Mutating a minibinder against a bacterial GFA family protein

The target was a bacterial protein of the GFA family, possibly a single domain of it. The site combined a patch of beta strands with neighboring loops, offering aromatic and aliphatic surfaces interspersed with charged side chains.

Target sequence: MNIDKINGSCLCKQIAFTLILPVQWVAHCHCSMCRKAQGAPFVTWVGVLKKNFVLNLYKSLTDYHSSPDAQRSFCSICGSPLFFQSKRWPEEIHITRASLPDNTNLQPTAHCFYSDKAPWIDIHDSLPKKGGISGIEPL

Starting binder, 91 residues: QLSADIIFYLQNALRYFRQIKATAKKLKEAKNNGDDDEEKEELREEAEYLYYILIRILKELRKESGGDDDIDEFIREIMRELAAIERIINQ

Computed backbone of the complex, before any changes:
């Protein structure tokens, strides 16, 4: 097997995409903007290089520019939040882990921006918790 | 099997190292081309940020690895290249 690929989609499948492995990282983000944008207590992201990301179906893909430096993409039909991009990582696209098949071996390695953790949940896994201005520094 | 902390720091060290190299290259090209001061300052600030975070990641990686020879060599290689990048940032 020379190339490994993972197919993902929004809930209604009108947006479909393919990742070419390997991915760069997988992590849980607790930052307040991710929590608000996703309606969730945290979001698991998969970081990939743009050269390893292919949009196959995307008519309903809509972008929201949450700041001059950041955009978030979602399906206008089903509302699924799918992608995040920032000027800090111009060669990366970040993909919601939930838009990928459950049986894919893409496991997070940390909780990032943990200082922003939602107060209504408890985290009991053994993954390291990180913070700081980058979200990845020791607490 | 490597701990989650070591895997996390290895992944981010590589990620930050690739990005600081790319940013430093763009900064050097912008200086050589006489690009406007605002673009050069943005690149310099981003390179400084990346440098700061990368140094912290490498310190934590060394601490977590407990003197593993392969990880120490990885850190030394990055540190050698960072010396040249620091000069570009500070020119």
């Amino acid at each position: 097997m020379n190339i490994d690929k993972i197919n993902g989609s929004c809930l209604c499948k009108q947006i479909a995409f393919t990742l070419i492995l390997p991915v760069q990282w997988v992590a849980h983000c607790h930052c307040s903007m991710c929590r608000k944008a996703q309606g969730a207590p945290f979001v698991t992201w998969v970081g990939v290089l743009k050269k390893n990301f292919v949009l196959n179906l995307y008519k309903s893909l809509t972008d929201y520019h949450s700041s001059p430096d950041a955009q978030r993409s979602f399906c206008s039909i089903c509302g699924s939040p799918l992608f995040f991009q920032s000027k800090r990582w111009p060669e990366e696209i970040h993909i919601t882990r939930a838009s990928l098949p459950d049986n894919t071996n893409l496991q997070p390695t940390a909780h990032c921006f943990y200082s922003d953790k939602a107060p209504w949940i408890d985290i009991h896994d053994s993954l390291p918790k990180k913070g700081g201005i980058s979200g990845i520094e020791p607490l | 099997q490597l701990s989650a902390d070591i895997i996390f720091y290895l992944q981010n060290a590589l990620r930050y190292f690739r990005q600081i190299k790319a940013t430093a290259k763009k900064l050097k090209e912008a200086k050589n081309n006489g690009d406007d001061d605002e673009e050069k300052e943005e690149l310099r600030e981003e390179a400084e940020y990346l440098y700061y975070i990368l140094i912290r990641i490498l310190k934590e990686l060394r601490k977590e690895s407990g003197g593993d020879d392969d990880i120490d060599e990885f850190i030394r290689e990055i540190m050698r290249e960072l010396a040249a990048i620091e000069r570009i940032i500070n020119q």

The binder met this site with two helices. Helix 1 ran from target P128 and K130 to target W25, W89 and E92, while helix 2 reached target R88 and the stretch from S134 to P138. All structures and binding outcomes here came from computer prediction, not measurement. A script chose the mutations, always in the binder, and each variant was compared with the parent sequence, the best design up to that point.

The first variant was A4K/Y9F/Y49R. A4 had rested on target P128, Y9 had packed against and hydrogen-bonded to target K130, and Y49 had leaned on target R88. The variant was predicted to bind far more weakly, with no reliable placement on the target. Removing the Y9 hydroxyl and adding positive charges near target K130 and R88 could each have contributed.

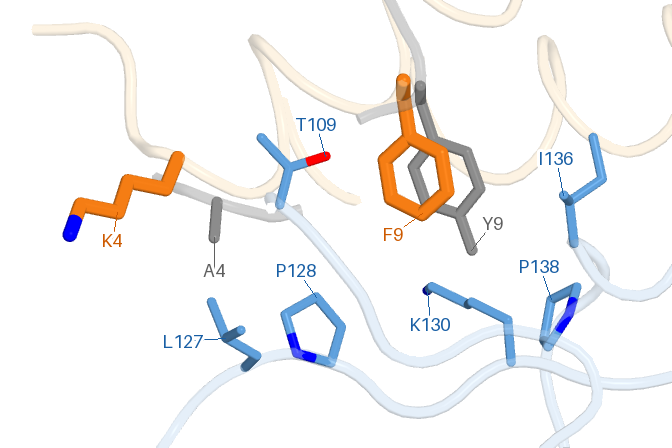
Y9F and A4K overlaid on the parent pose near target P128 and K130, with old side chains gray, new ones orange and target residues blue. The close-ups each come from a single predicted structure, whose polar contacts are dashed; the text goes by what most predictions agree on, which may be fewer bonds.

R15H changed a helix 1 arginine that lay against target W25, W89 and E92 and formed a salt bridge with the glutamate. The modelled interaction got much weaker, and no dependable pose emerged. Histidine is shorter and mostly uncharged, so it probably could neither reach the carboxylate nor offer the tryptophan rings a cation.

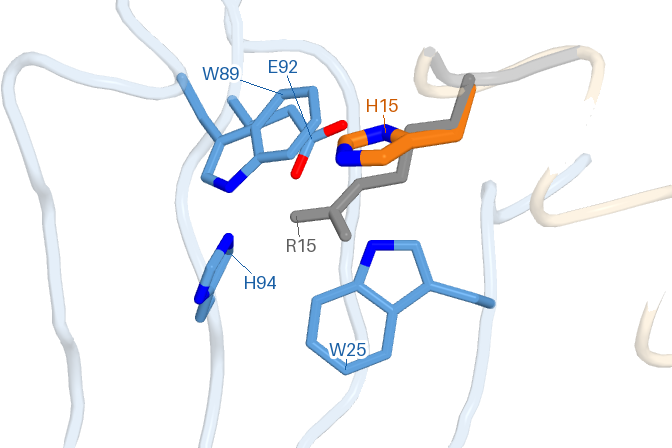
R15H overlaid on the parent pose, with target W25, W89 and E92.

A4Y/R15V/Y16V altered the same arginine, the alanine on target P128, and Y16, which covered target W89 and I136. Predicted binding fell sharply, leaving the binder's position uncertain. Valine favors helices poorly and is too short to replace either long side chain, though the bulky tyrosine at position 4 may have shared the blame.

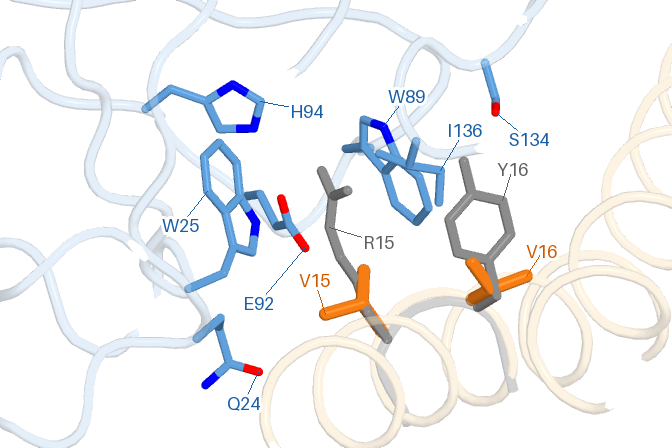
R15V and Y16V overlaid on the parent pose, with target W25, W89, E92 and I136.

R15Q put a neutral amide in place of the arginine that joined target W25, W89 and E92. This variant was expected to bind much more weakly and had no convincing pose. Glutamine can still donate hydrogen bonds, so polarity alone seemed insufficient without arginine's charge, reach or flat tip.

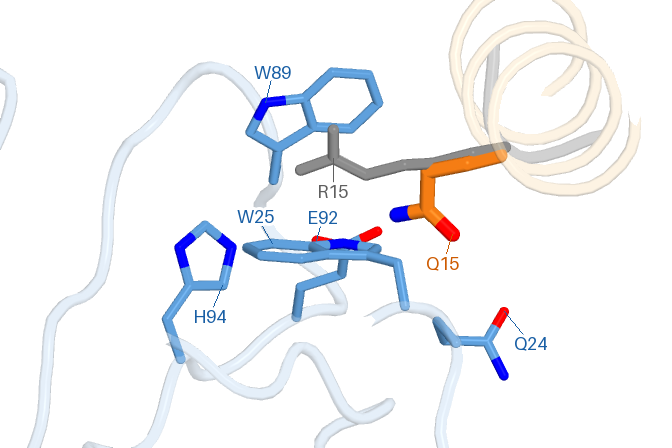
R15Q overlaid on the parent pose, with target W25, W89 and E92.

E42G/Y49F/I57V fell entirely in helix 2. E42 had no persistent target contact, Y49 touched target R88, and I57 touched target I136. The modelled interaction was far weaker, without a trustworthy binding arrangement. Glycine may have loosened the helix and valine may have thinned the hydrophobic contact, but the individual effects could not be separated.

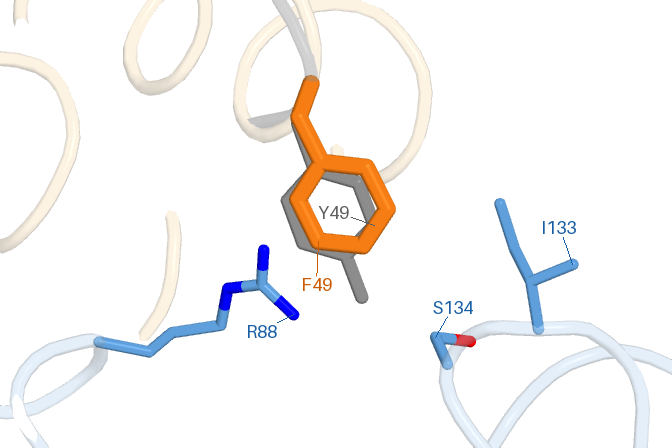
Y49F overlaid on the parent pose, with target R88, I133 and S134.

R15F/R18N/R56H replaced three arginines: R15 at target W25, W89 and E92, R18 hydrogen-bonded to target Q24, and R56 paired with target E137. A large loss of binding was predicted, and no pose was credible. Phenylalanine might stack with tryptophan, but neither it nor a neutral histidine could maintain the salt bridges to the target glutamates.

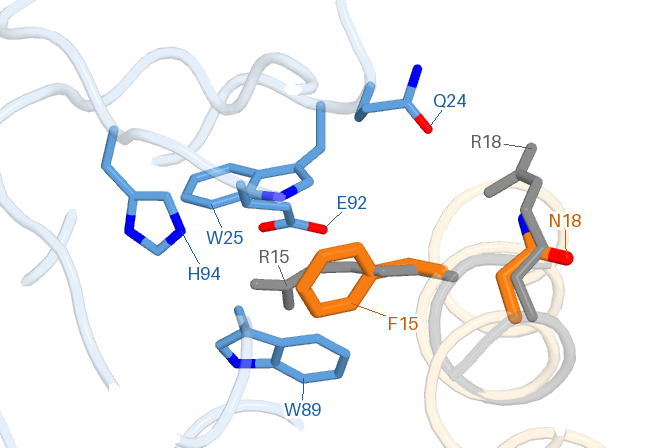
R15F and R18N overlaid on the parent pose, with target Q24, W25, W89 and E92.

In Q11N/E46D/R56Y, the original Q11 had touched target W25 and hydrogen-bonded to target T109, while E46 and R56 had formed salt bridges with target R88 and E137, respectively. The computed interaction weakened greatly, and placement became unreliable. Asparagine and aspartate keep the old functional groups on shorter arms, which may have fallen short, and tyrosine lacks the positive charge.

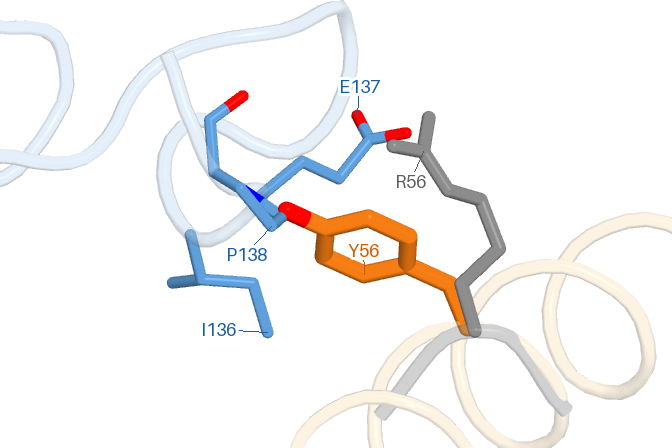
R56Y overlaid on the parent pose, with target I136, E137 and P138.

D5A/R18K/Y49H changed the aspartate that touched target P128 and paired with target K130, the arginine bonded to target Q24, and the tyrosine on target R88. The variant was predicted to bind much more weakly, with its pose unresolved. Losing the D5 charge or shrinking the ring at position 49 were plausible causes, neither tested alone.

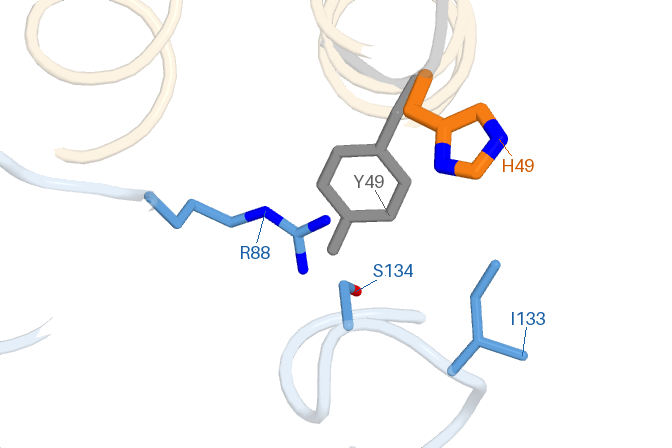
Y49H overlaid on the parent pose, with target R88, I133 and S134.

A4I/R15K/I53V involved A4 on target P128, R15 at target W25, W89 and E92, and I53 on target S134 and E137. Modelled binding dropped steeply, and no pose could be trusted. Lysine keeps the charge but lacks the flat guanidinium group that suits tryptophan rings. That may have mattered, although the accompanying mutations prevented a firm conclusion.

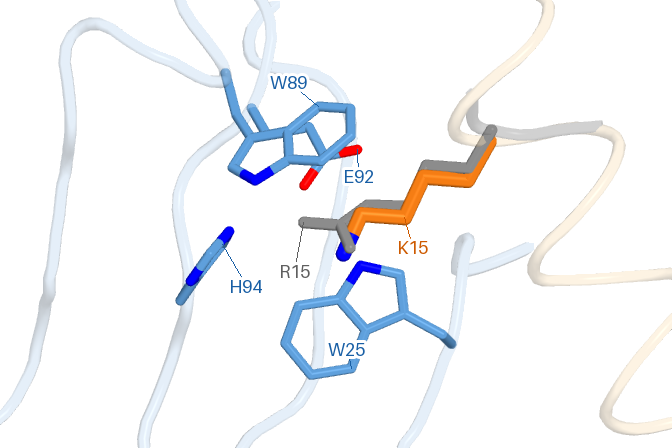
R15K overlaid on the parent pose, with target W25, W89 and E92.

I53R changed only the helix 2 isoleucine lying against target S134 and E137. The modelled interaction got far weaker, with no well-defined complex. A nearby glutamate might seem to invite arginine, but this position apparently needed a compact nonpolar group to sit close to the loop.

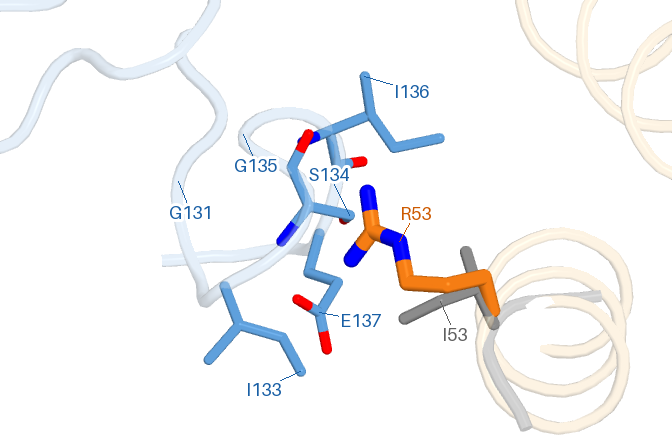
I53R overlaid on the parent pose, with target S134, I136 and E137.

R18K, on its own, replaced the helix 1 arginine that hydrogen-bonded to target Q24. The variant was predicted to bind more tightly and became the parent sequence. K18 made no lasting target contact. Binder I53 gained a contact with target I133, while binder Q11 lost its hydrogen bond to target T109, and binder R15 and Q19 stopped packing on target E92 and P90, respectively. These shifts did not readily explain the gain. They did suggest that the bond to target Q24 was dispensable, and that D5A/R18K/Y49H had suffered from its other mutations.

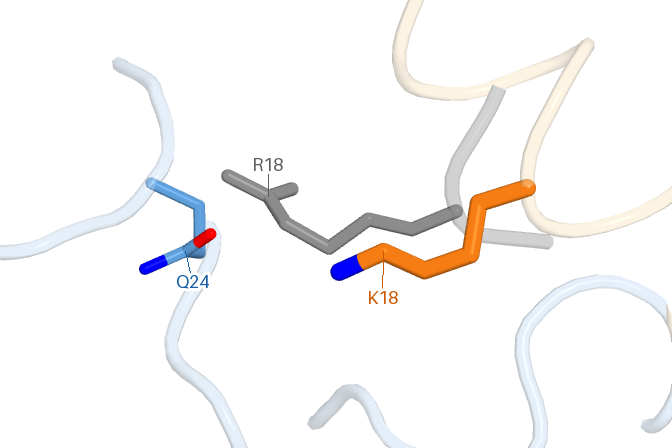
R18K beside target Q24.

A4P/Y49F/R56K was built on that parent. A4 had touched target P128, Y49 now lay against target R88 and I133, and R56 paired with target E137. The modelled interaction got stronger, and these mutations were carried forward with R18K. P4 stayed on target P128, K56 kept the packing and salt bridge with target E137, and F49 added target S134 to the tyrosine's contacts. Proline is often tolerated in a helix's first turn, and a ring without a hydroxyl may have settled closer to the loop, but no mutation could be credited individually. Y49F had also appeared in E42G/Y49F/I57V, so that earlier loss probably depended on its companions or background.

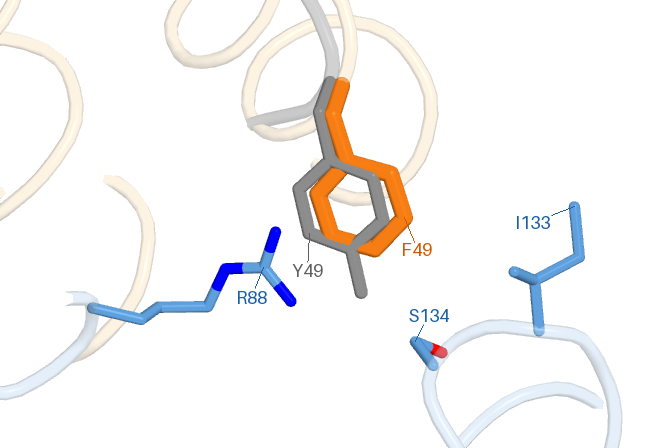
Y49F with target R88, I133 and S134.

Y9D/G66P/N90D changed the tyrosine packed against and hydrogen-bonded to target K130, along with a loop glycine and a helix 3 asparagine that had no regular target contacts. It was predicted to bind far more weakly. The pose shifted, none of the new residues held a target contact, and binder I53 lost the contact with target I136 that it made in the parent sequence. Aspartate was probably too short to replace the ring despite its complementary charge, though proline could also have strained the loop.

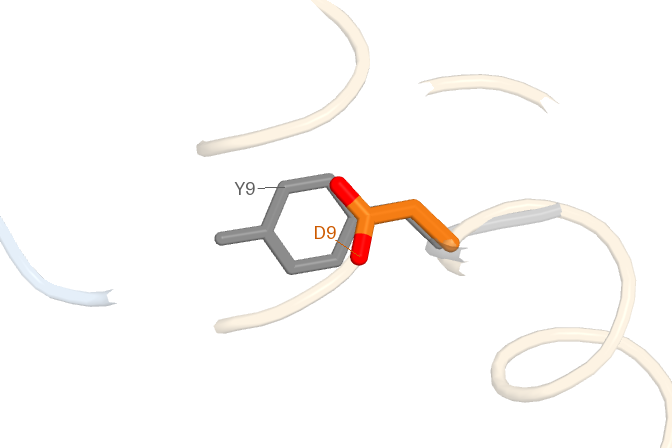
Y9D, with the old binder laid onto the new pose and no target residue near enough to draw.

D37P/I53V/D70T combined mutations at two aspartates lacking steady target contacts, in helices 2 and 3, with one at I53, which touched target S134, I136 and E137. Predicted binding was essentially unchanged, and the parent sequence was kept. V53 held on to target S134 and I136 but lost E137, while P37 and T70 stayed out of the interface. A smaller beta-branched residue thus seemed acceptable here, making I53V a less likely culprit in A4I/R15K/I53V.

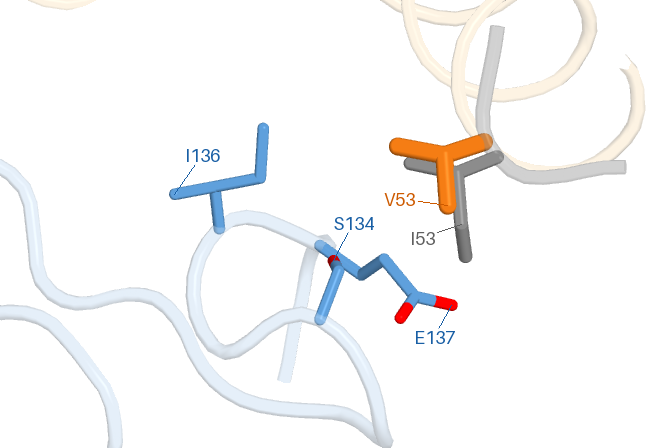
I53V with target S134, I136 and E137.

K18E/I53L/I57L altered K18, which in this parent formed a salt bridge with target E91, as well as I53 on target S134, I136 and E137 and I57 on target I136. The modelled interaction got much weaker, and no reliable pose remained. Glutamate at position 18 may have repelled target E91, and the differently branched leucines may have fitted the loop poorly.

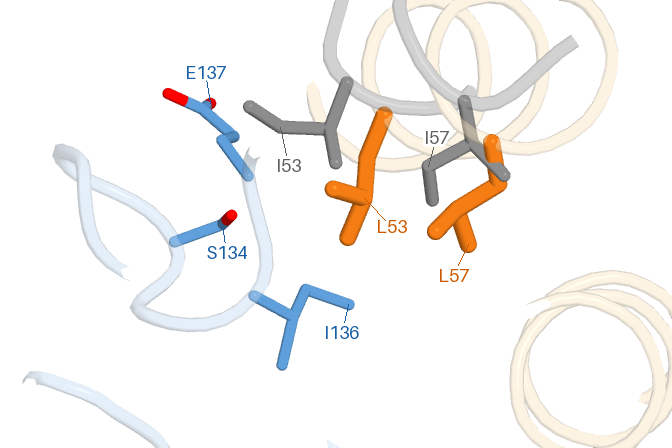
I53L and I57L with target S134, I136 and E137.

In Y16D/L50P/K56M, Y16 had covered target W89 and I136, L50 had only grazed target R88, and K56 had paired with target E137. Much weaker binding was predicted, with no clear placement. Each mutation was a possible liability: aspartate removed an aromatic surface, methionine removed a charge, and a mid-helix proline likely distorted helix 2.

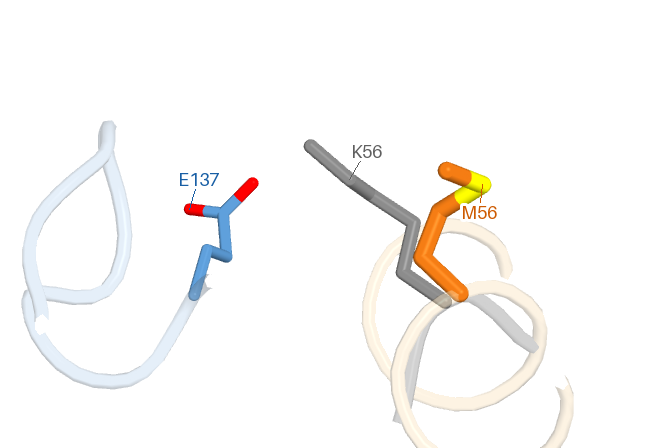
K56M overlaid on the parent pose beside target E137.

D5L/E46D/I53K changed the acids paired with target K130 and R88 and the isoleucine on target S134, I136 and E137. The computed interaction was greatly weakened, and the pose was uncertain. Lysine at position 53 echoed the long, charged side chain of I53R, but removing one acid and shortening the other could also have contributed.

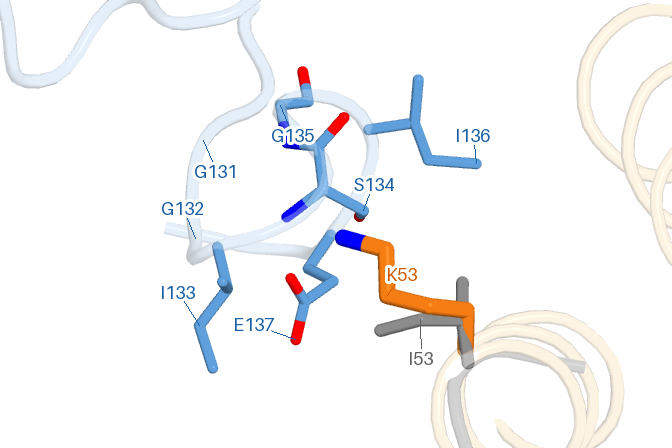
I53K overlaid on the parent pose, with target S134, I136 and E137.

Q19V/E46W/I53Y replaced Q19, which touched target W89 and hydrogen-bonded to the backbone of target R88, together with E46, paired with that arginine, and I53 on target S134, I136 and E137. The variant was expected to bind far more weakly and lacked a dependable pose. Valine and tryptophan could not reproduce the polar links to target R88, and tyrosine may have crowded the loop.

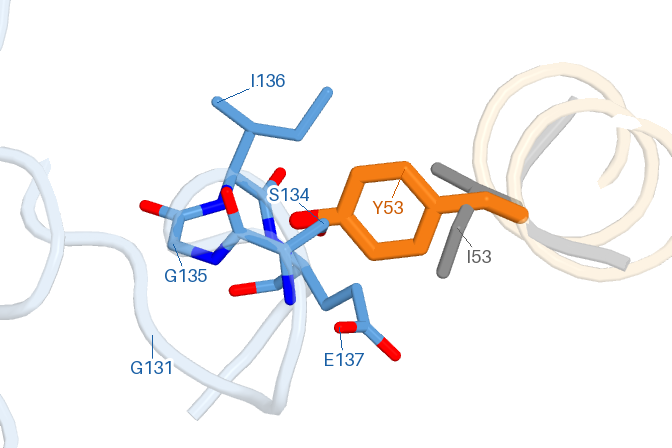
I53Y overlaid on the parent pose, with target S134, I136 and E137.

R15E/Y16V/E46D changed R15 at target W25, W89 and E92, Y16 on target W89 and I136, and E46 opposite target R88. The modelled interaction got far weaker, with no credible complex. Reversing the charge beside target E92 was a likely cause, possibly compounded by the missing ring and the shorter acid.

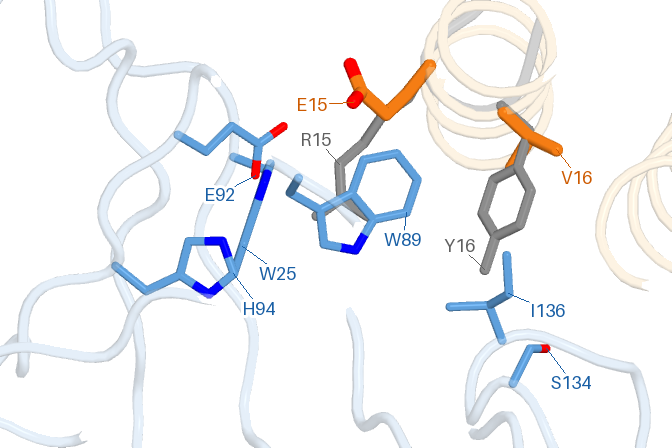
R15E and Y16V overlaid on the parent pose, with target W25, W89, E92 and I136.

The best design overall was the starting binder with A4P/R18K/Y49F/R56K. It was predicted to bind much more tightly than the start, and its interface was modelled with confidence.

Final sequence: QLSPDIIFYLQNALRYFKQIKATAKKLKEAKNNGDDDEEKEELREEAEFLYYILIKILKELRKESGGDDDIDEFIREIMRELAAIERIINQ

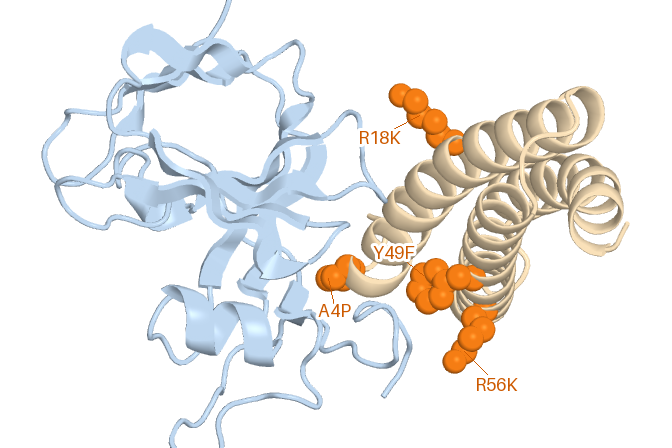
The final complex, with the target pale blue, the binder pale orange and side chains that differ from the start as orange spheres.

The predictions most clearly favored arginine at binder position 15, against target W25 and W89 and paired with E92, and a compact, beta-branched nonpolar residue, isoleucine or valine, at position 53. Both preferences had support from single mutations. Around these, the favored design placed binder F8 on target A110, C112, K130 and I136, Y9 on target K130, Y16 on target W89 and I136, F49 on target R88, I133 and S134, and I57 on target I136. Binder F8 was never varied, nor were N12 on target I136 and E60 on target P138.

The predictions also favored complementary charges, with binder D5 and E46 facing target K130 and R88, and binder K18 and K56 facing target E91 and E137. A small residue at position 4 suited target P128, and binder Q19 supplied a hydrogen bond to the backbone of target R88. They argued against replacing R15 or putting long, charged side chains at position 53. More tentatively, because the mutations came in groups, they disfavored removing the rings at 9 and 16, neutralizing or shortening the salt-bridge partners, and placing glycine or proline in the middle of helix 2.